A phenylalanine jutted from the N-terminal helix of the target, a bacterial glutaredoxin domain-containing protein, amid other hydrophobic side chains and a border of lysines and arginines. The binder, a 75-residue minibinder with three helices, was modelled against this helix and a neighbouring patch of helix and loop. All structures and binding outcomes here were computed, and none was measured.

Target sequence: MKIVMRYFFKTLRLVLAPVMIARDRFGRPEPITRSPQAQAEVDRACQTLTLYQFRTCPFCVKVRHEMHRLALPIALRDTQHDDAARQALKAGGGRVKVPCLAIEREDGQTEWMYESDAIKGYLQKRFESQPAVA

Starting binder sequence: QNHEEEDYYMYILLIISTRLIIRLKKNGNKKAAKIVAKESAKEFIDYLRRDEDDYVDDEDENDTESFFQIVVDLA

Predicted starting complex, target first:
Amino acid sequence: MKIVMRYFFKTLRLVLAPVMIARDRFGRPEPITRSPQAQAEVDRACQTLTLYQFRTCPFCVKVRHEMHRLALPIALRDTQHDDAARQALKAGGGRVKVPCLAIEREDGQTEWMYESDAIKGYLQKRFESQPAVA
Amino acid sequence: QNHEEEDYYMYILLIISTRLIIRLKKNGNKKAAKIVAKESAKEFIDYLRRDEDDYVDDEDENDTESFFQIVVDLA
């Protein structure tokens, strides 16, 4: 019974994959514009960030679209087809669950942030001009 | 014993939750639709993990959560 429910959700994700690909490709928001100096600082900050994800995940699409809107060149690792990425995610974060943002801190430690809403909130707070940031 | 009744309840919950999400979304209640989707996914994940067996892995959680989010997105 439970195994039928597991495969039901797996099957539906695969069947809906073409729809998710279309939403990923055609649903990208217009990116913000920064001064060249500000964008260079953002690009440098993004070198310490890696997003573990796969293309057809609806939560990953939302995070990638927010990264596009914020003009954040964060490295992507594909956990669906790259076994090394899945192993790194499990070893570092403890769970093979996406999206997950790996944040390299100055002390050499890596924070593994799960949950798309948390990731979007972190990126917005750090990189978007907000009343509290500006 | 109660296992069969819980399985039946979960199938009914799937249908009701999906229809409710769609209705809320079409009525403009986007926030409520997301809340229902999150709570429904949580109930299904708890159901799948109830016996503490390792039958449900992290990818199964993603698949379950993704389904309800796709319903929200497409409605």
């Amino acid at each position: 019974m439970k195994i039928v429910m597991r495969y039901f959700f797996k099957t539906l994700r695969l069947v809906l994959a073409p729809v998710m690909i279309a939403r990923d490709r055609f649903g990208r928001p217009e990116p913000i514009t920064r001064s060249p100096q500000a964008q260079a600082e953002v690009d440098r900050a993004c070198q310490t960030l890696t997003l573990y994800q796969f293309r057809t995940c609806p939560f990953c699409v939302k995070v990638r679209h927010e990264m596009h809107r914020l003009a954040l060149p964060i490295a992507l690792r594909d956990t669906q087809h790259d076994d090394a990425a899945r192993q790194a995610l499990k070893a570092g974060g403890g769970r093979v669950k996406v999206p997950c943002l790996a944040i390299e801190r100055e002390d050499g430690q890596t924070e593994w942030m799960y949950e798309s809403d948390a990731i979007k909130g972190y990126l917005q707070k750090r990189f978007e001009s907000q009343p509290a940031v500006a | 014993q109660n296992h069969e009744e819980e399985d039946y309840y979960m199938y009914i919950l799937l249908i009701i939750s999906t229809r409710l999400i769609i209705r809320l979304k079409k009525n403009g209640n986007k926030k409520a639709a997301k809340i229902v989707a999150k709570e429904s996914a949580k109930e299904f994940i708890d159901y799948l993990r109830r016996d503490e067996d390792d039958y449900v892995d992290d990818e199964d959680e993603n698949d379950t959560e993704s389904f309800f989010q796709i319903v929200v997105d497409l409605a």

Each variant was built on and compared with the parent sequence, meaning the best design up to that point.

Ile15Pro replaced a residue in the binder's first helix that had no steady contact with the target. When it was introduced, predicted binding improved greatly. The proline made no steady contact either, but binder Tyr9 and Met10 gained target Met5 and Phe8 respectively, while binder Asp7 and Tyr11 lost their contacts. Proline lacks the backbone NH needed for helical hydrogen bonding, so it may have bent the helix and presented a better face. This variant became the parent sequence.

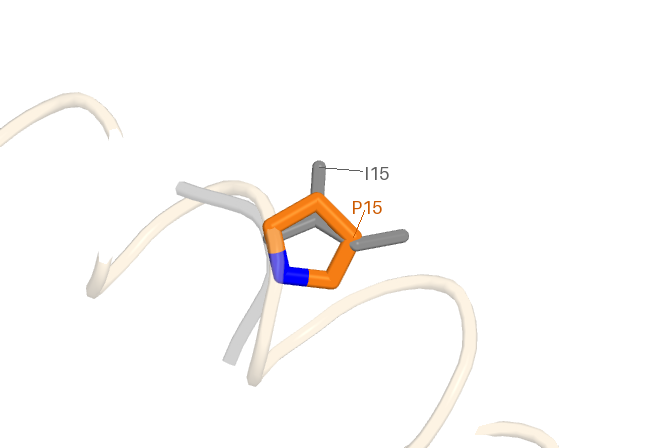
Ile15Pro, with the old side chain gray and the new one orange; target residues, blue in these close-ups, are too distant to be drawn here. Only one of the repeated predictions is pictured each time, with dashes for its possible hydrogen bonds; some don't hold up in repeat predictions, and the text doesn't count them.

Tyr9His/Tyr47Phe changed two binder tyrosines: Tyr9 in the first helix rested on target Met5, and Tyr47 in the second touched Met5 and Lys2, with a backbone hydrogen bond to the latter. Per the model, the pair probably impaired recognition of the target. Phe47 kept the Lys2 contacts, but both positions lost Met5, as did binder Met10, which also left Phe8. Thinner cover of this hydrophobic patch was the likely cost.

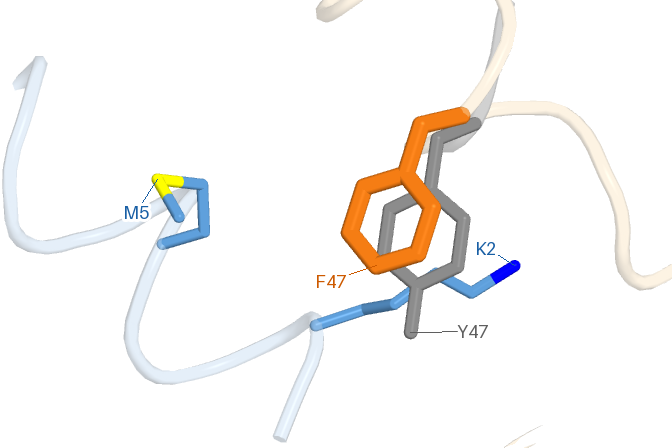
Tyr47Phe with target Lys2 and Met5.

His3Met/Asp73Val altered the binder's N-terminal His3, which had no steady contact, and Asp73 in the third helix, which formed a salt bridge with target Lys62. The replacements sharply weakened predicted binding. The variant could not be placed reliably on the target, so its contacts were unknown. Valine cannot pair with lysine and is a poor helix former, but the effect of the methionine could not be separated out.

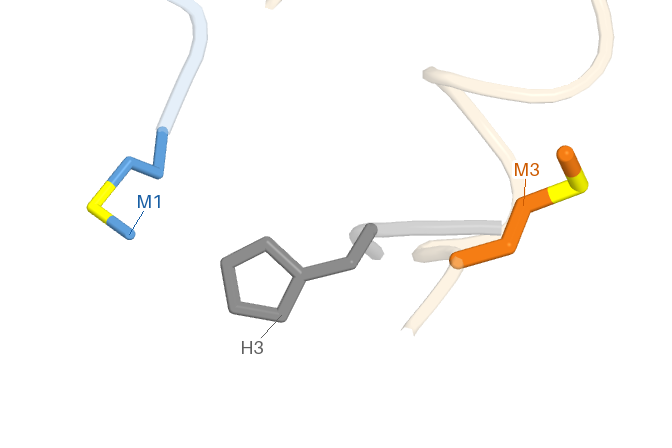
His3Met with target Met1, shown with the variant laid onto the earlier design's pose.

Asp58Glu/Leu74Asp acted on both ends of the third helix. Binder Asp58 paired with target Arg95, touched Val96 and hydrogen-bonded to its backbone, while Leu74 lay against Val19 and Arg23. When these replacements were introduced, predicted binding declined steeply. No trustworthy pose emerged. A longer acid may have overshot the backbone bond, or a charge may have been unwelcome beside Val19.

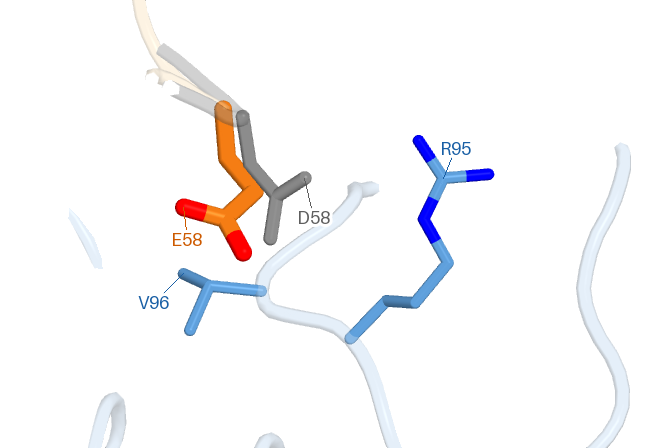
Asp58Glu with target Arg95 and Val96.

Leu14Phe/Thr64Val involved Leu14 in the binder's first helix, which touched target Phe8 and Phe9, and Thr64 in the third, which also touched Phe9. Per the model, the pair probably enhanced recognition, and by a wide margin. Phe14 kept both contacts and reached Leu12, while Val64 stayed on Phe9. Elsewhere, binder Glu6 gained target Met1, Phe67 gained Leu16, and Glu59 paired with Arg86. A broader ring and a methyl in place of a hydroxyl plausibly suited this greasy surface, though neither was tested alone. Both were carried forward into the new parent sequence.

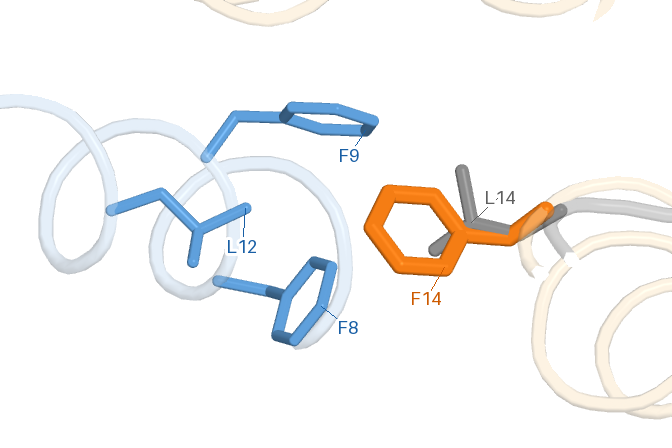
Leu14Phe with target Phe8, Phe9 and Leu12.

Val56Leu/Asn62His changed a binder loop valine that grazed target Arg6 and a third-helix asparagine that only brushed Lys97 and Val98. The replacements weakened predicted binding. Leu56 settled against Arg6, and His62 reached Phe54, Cys57 and Val98, hydrogen-bonding to the Val98 backbone. However, binder Asp58 lost target Arg95 and Glu59 lost Arg86, so the added bulk may have displaced the acidic stretch.

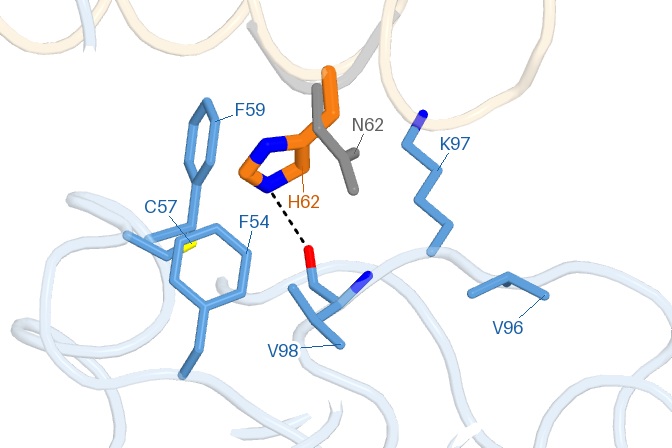
Asn62His with target Phe54, Cys57, Phe59, Val96, Lys97 and Val98.

Asp60Trp/Ser66Ile replaced two third-helix residues: Asp60 formed salt bridges with target Arg6 and Lys10, and Ser66 sat against Pro58. When the pair was introduced, predicted binding fell markedly. Trp60 still touched Arg6, and Ile66 spread across Arg13, Phe54, Cys57, Pro58 and Phe59. Both salt bridges disappeared, along with binder Asp63's bridge to Lys10 and Asp58's hold on Val96. The extra packing apparently could not repay these losses.

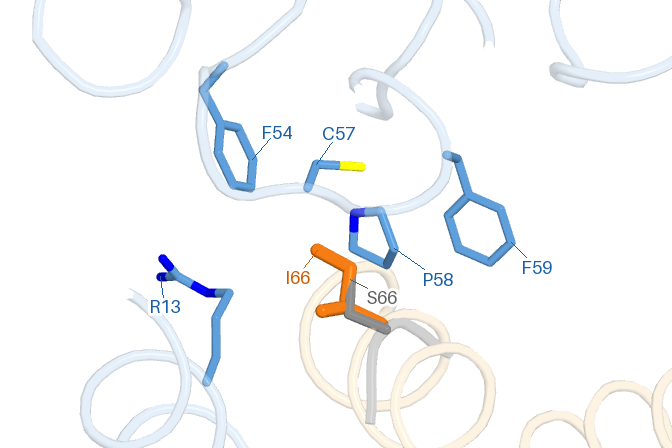
Ser66Ile with target Arg13, Phe54, Cys57, Pro58 and Phe59.

Phe67Leu shrank a third-helix side chain that spanned target Phe9, Leu12 and Leu16. Per the model, it probably impaired recognition severely. Leu67 kept Phe9 and Leu12 but fell short of Leu16, while binder Phe14 lost Leu12 and Asp60 lost its packing against Arg6. Hydrophobicity alone seemed insufficient here, probably because it took a broad side chain to cover three turns of the target helix.

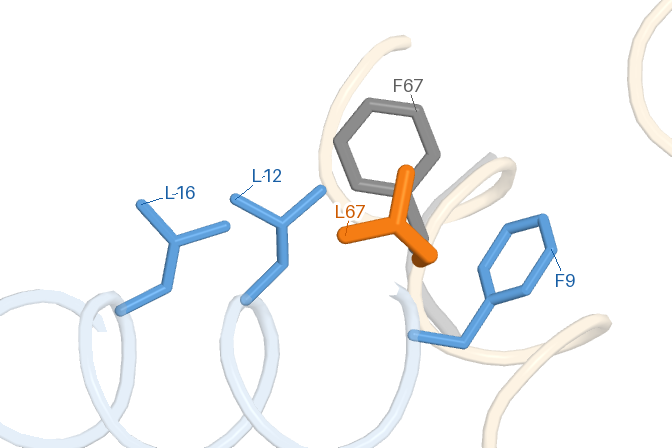
Phe67Leu with target Phe9, Leu12 and Leu16.

Asp51Leu/Asp58Asn removed two binder charges. The loop residue Asp51 paired with target Lys2, and Asp58 touched Arg95 and Val96 and bonded to the Val96 backbone. The replacements greatly weakened predicted binding. Leu51 found no steady partner, and Asn58 kept its Val96 interactions but left Arg95. Binder Leu48 also lost Lys2, and Glu59 lost Arg86. Reduced attraction to a basic surface was the likely cause, although the share of each replacement was unknown.

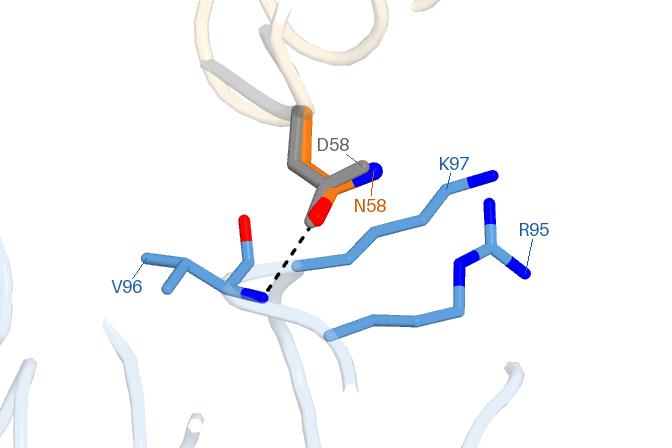
Asp58Asn with target Arg95, Val96 and Lys97.

Asp60Phe on its own replaced the binder aspartate that bridged target Arg6 and Lys10. When it was introduced, predicted binding declined. The ring lay against Met5, Arg6 and Phe9, and binder Asp57 took up a salt bridge to Arg6, but Phe44 lost Met5 and Asp63 again lost Lys10. As with tryptophan, an aromatic side chain appeared a poor substitute for an acid between two positive charges.

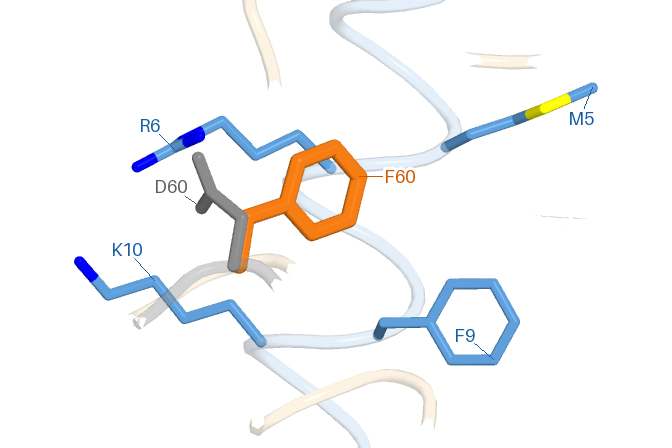
Asp60Phe with target Met5, Arg6, Phe9 and Lys10.

Asp54Ser changed a binder loop residue that only skimmed target Lys2. Per the model, it probably left recognition intact, and the parent sequence was kept. Ser54 made no steady contact, and the bridge from binder Glu59 to target Arg86 vanished, suggesting that neither that bridge nor Asp54 contributed much.

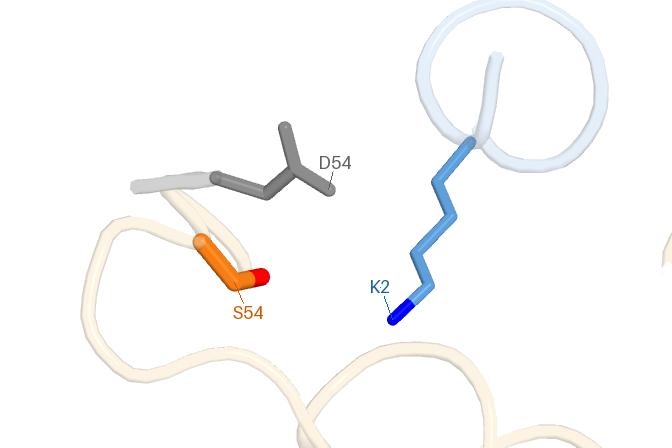
Asp54Ser with target Lys2.

Phe67Trp/Leu74Ile changed the binder ring covering target Phe9, Leu12 and Leu16, together with the leucine against Val19 and Arg23. The pair left predicted binding essentially unchanged and was not adopted. Trp67 kept all three partners, Ile74 kept only Val19, and binder Lys38 gained a salt bridge to target Asp117. This fitted a need for a large aromatic at position 67, though the two replacements could have offset each other.

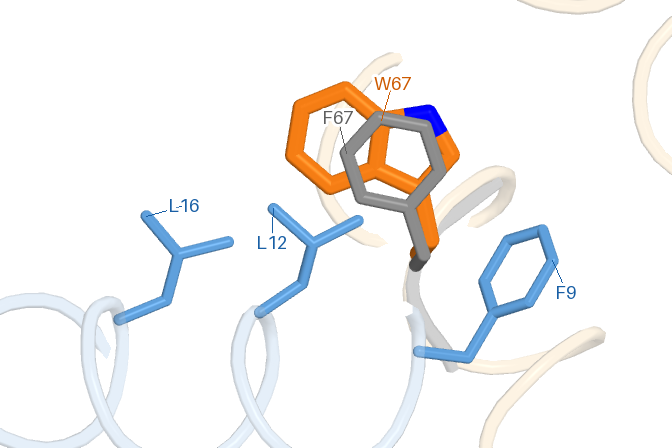
Phe67Trp with target Phe9, Leu12 and Leu16.

Met10Thr/Leu48Tyr replaced the first-helix methionine lying on target Met5 and Phe8 and the second-helix leucine touching Lys2 and Met5. When both were introduced, predicted binding dropped a long way. Thr10 hardly reached Met5 and lost Phe8. Tyr48 touched Met5 and Phe9 and hydrogen-bonded to the Met5 backbone, but binder Tyr47 lost Met5. The short, polar threonine may have uncovered the patch, or the tyrosine may have crowded its neighbour.

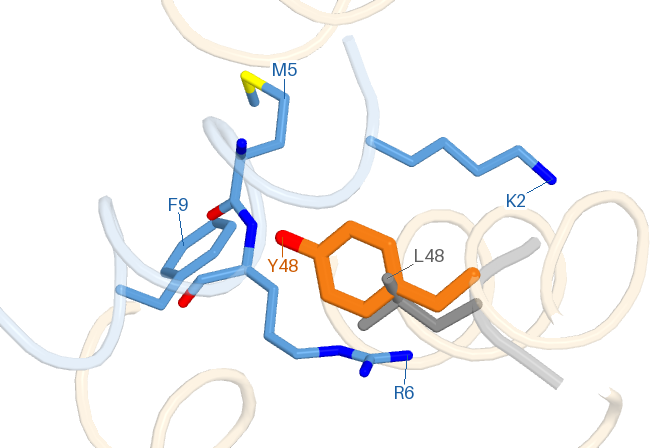
Leu48Tyr with target Lys2, Met5, Arg6 and Phe9.

Arg50Tyr changed a residue late in the binder's second helix that had only glancing contact with target Lys2. Per the model, recognition probably stayed as it was, and so did the parent sequence. Tyr50 made a backbone hydrogen bond to Lys2, which required no particular side chain, and binder Glu6 lost target Met1. Both changes seemed too peripheral to matter.

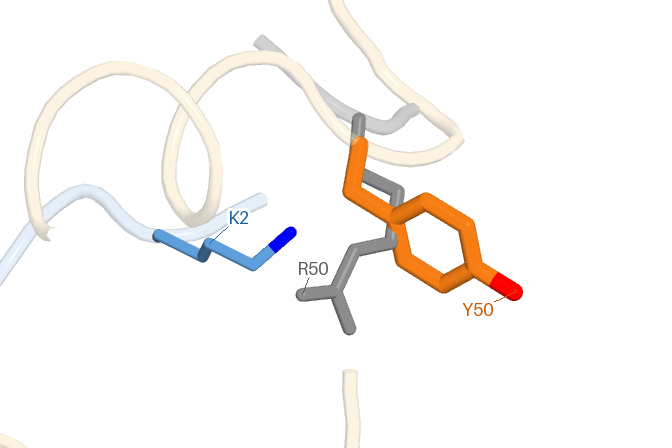
Arg50Tyr with target Lys2.

Phe68Met replaced a third-helix ring that rested on target Phe9. It weakened predicted binding substantially. Met68 had no steady contact, and binder Lys34 lost its salt bridge to target Asp117, although Asn62 gained a hydrogen bond to the Val96 backbone. A flexible, slender chain probably could not reproduce the fit of one ring against another.

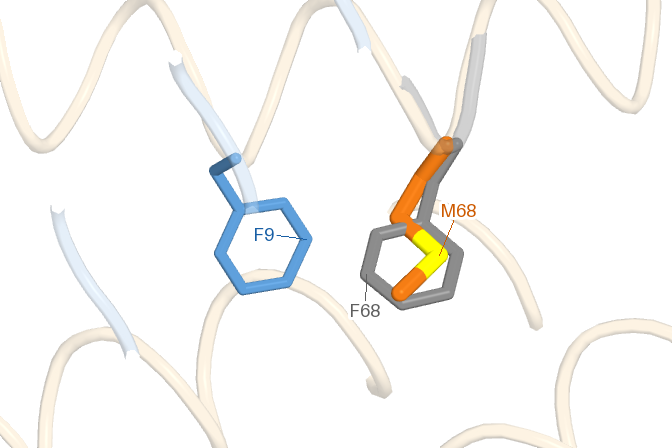
Phe68Met with target Phe9.

Tyr55Trp enlarged a binder loop residue whose backbone hydrogen-bonded to target Arg6. When it was introduced, predicted binding held steady, and the replacement was not retained. Trp55 made the same bond, consistent with an interaction that depended little on which ring was attached.

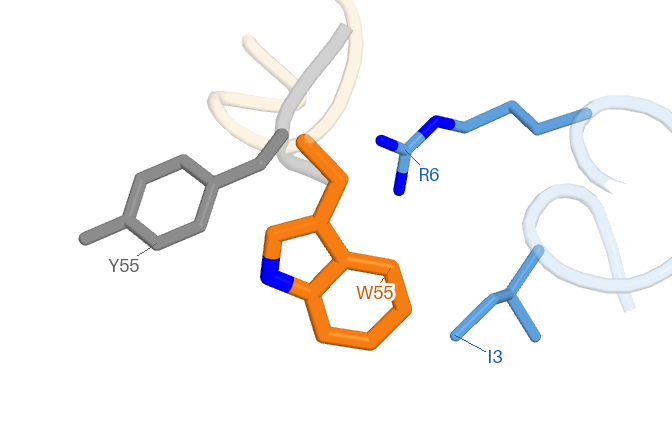
Tyr55Trp with target Ile3 and Arg6.

Arg50Glu reversed the charge of the binder residue at the fringe of target Lys2. Per the model, it probably left recognition intact, so the parent sequence stood. Glu50 remained on the fringe and formed no salt bridge. Together with the tyrosine result, this suggested that position 50 was too far out for its chemistry to count.

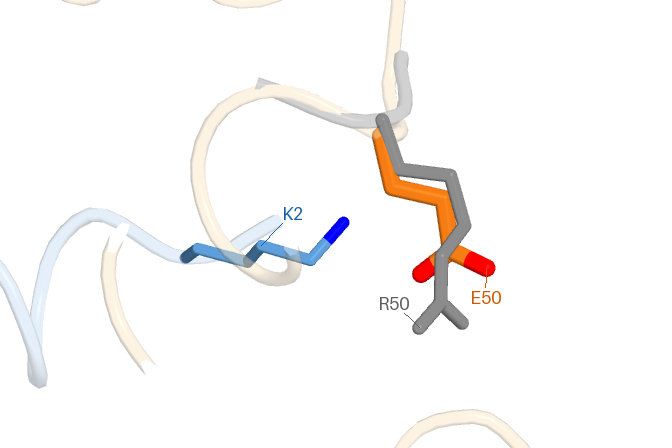
Arg50Glu with target Lys2.

Glu61Lys/Asp63Glu altered two third-helix acids. Glu61 lightly touched target Arg95 and Lys97, while Asp63 lay against Phe9 and formed salt bridges with Lys10 and Arg13. The pair strongly weakened predicted binding. Lys61 put a positive charge close to Arg95 and Lys97, and Glu63 kept the Arg13 bridge but lost both the Lys10 bridge and Phe9. Repulsion and a misplaced carboxylate were both plausible causes.

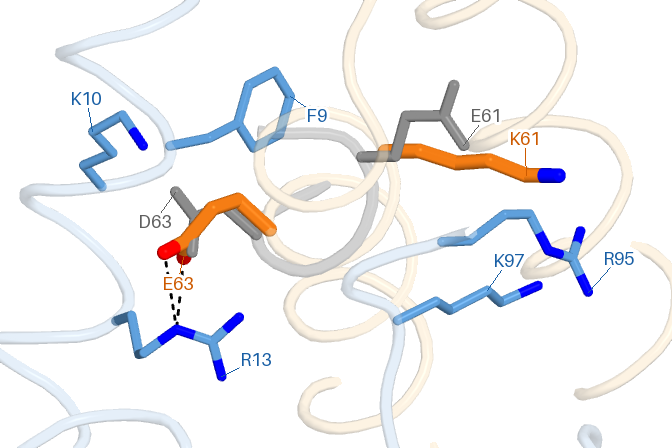
Glu61Lys/Asp63Glu with target Phe9, Lys10, Arg13, Arg95 and Lys97.

The best design overall was Leu14Phe/Ile15Pro/Thr64Val, which had a confidently modelled interface and was predicted to bind far better than the starting design.

Final binder sequence: QNHEEEDYYMYILFPISTRLIIRLKKNGNKKAAKIVAKESAKEFIDYLRRDEDDYVDDEDENDVESFFQIVVDLA

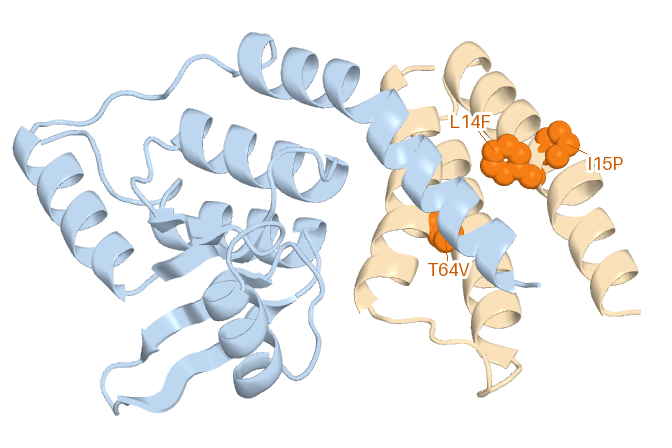
The final complex, with the target pale blue, the binder pale orange and side chains that differ from the start as orange spheres.

The predictions favored broad hydrophobic cover of target Met5, Phe8, Phe9, Leu12 and Leu16. Single replacements supported aromatic rings at binder positions 67 and 68, and proline at 15, which apparently acted indirectly. Paired replacements pointed to Phe14 and Val64 beside target Phe9, and to keeping Tyr9, Met10, Tyr47 and Leu48 around target Met5.

Around that core, the predictions favored short acids facing the target's positive charges. The evidence was clearest for binder Asp60, between Arg6 and Lys10, and came only from paired replacements for Asp51, Asp58, Asp63 and Asp73. Binder positions 50, 54 and 55 tolerated the changes tried. The changes to avoid were shrinking the core aromatics, trading salt bridges for bulk even where it added contacts, and probably placing a positive charge near target Arg95 and Lys97.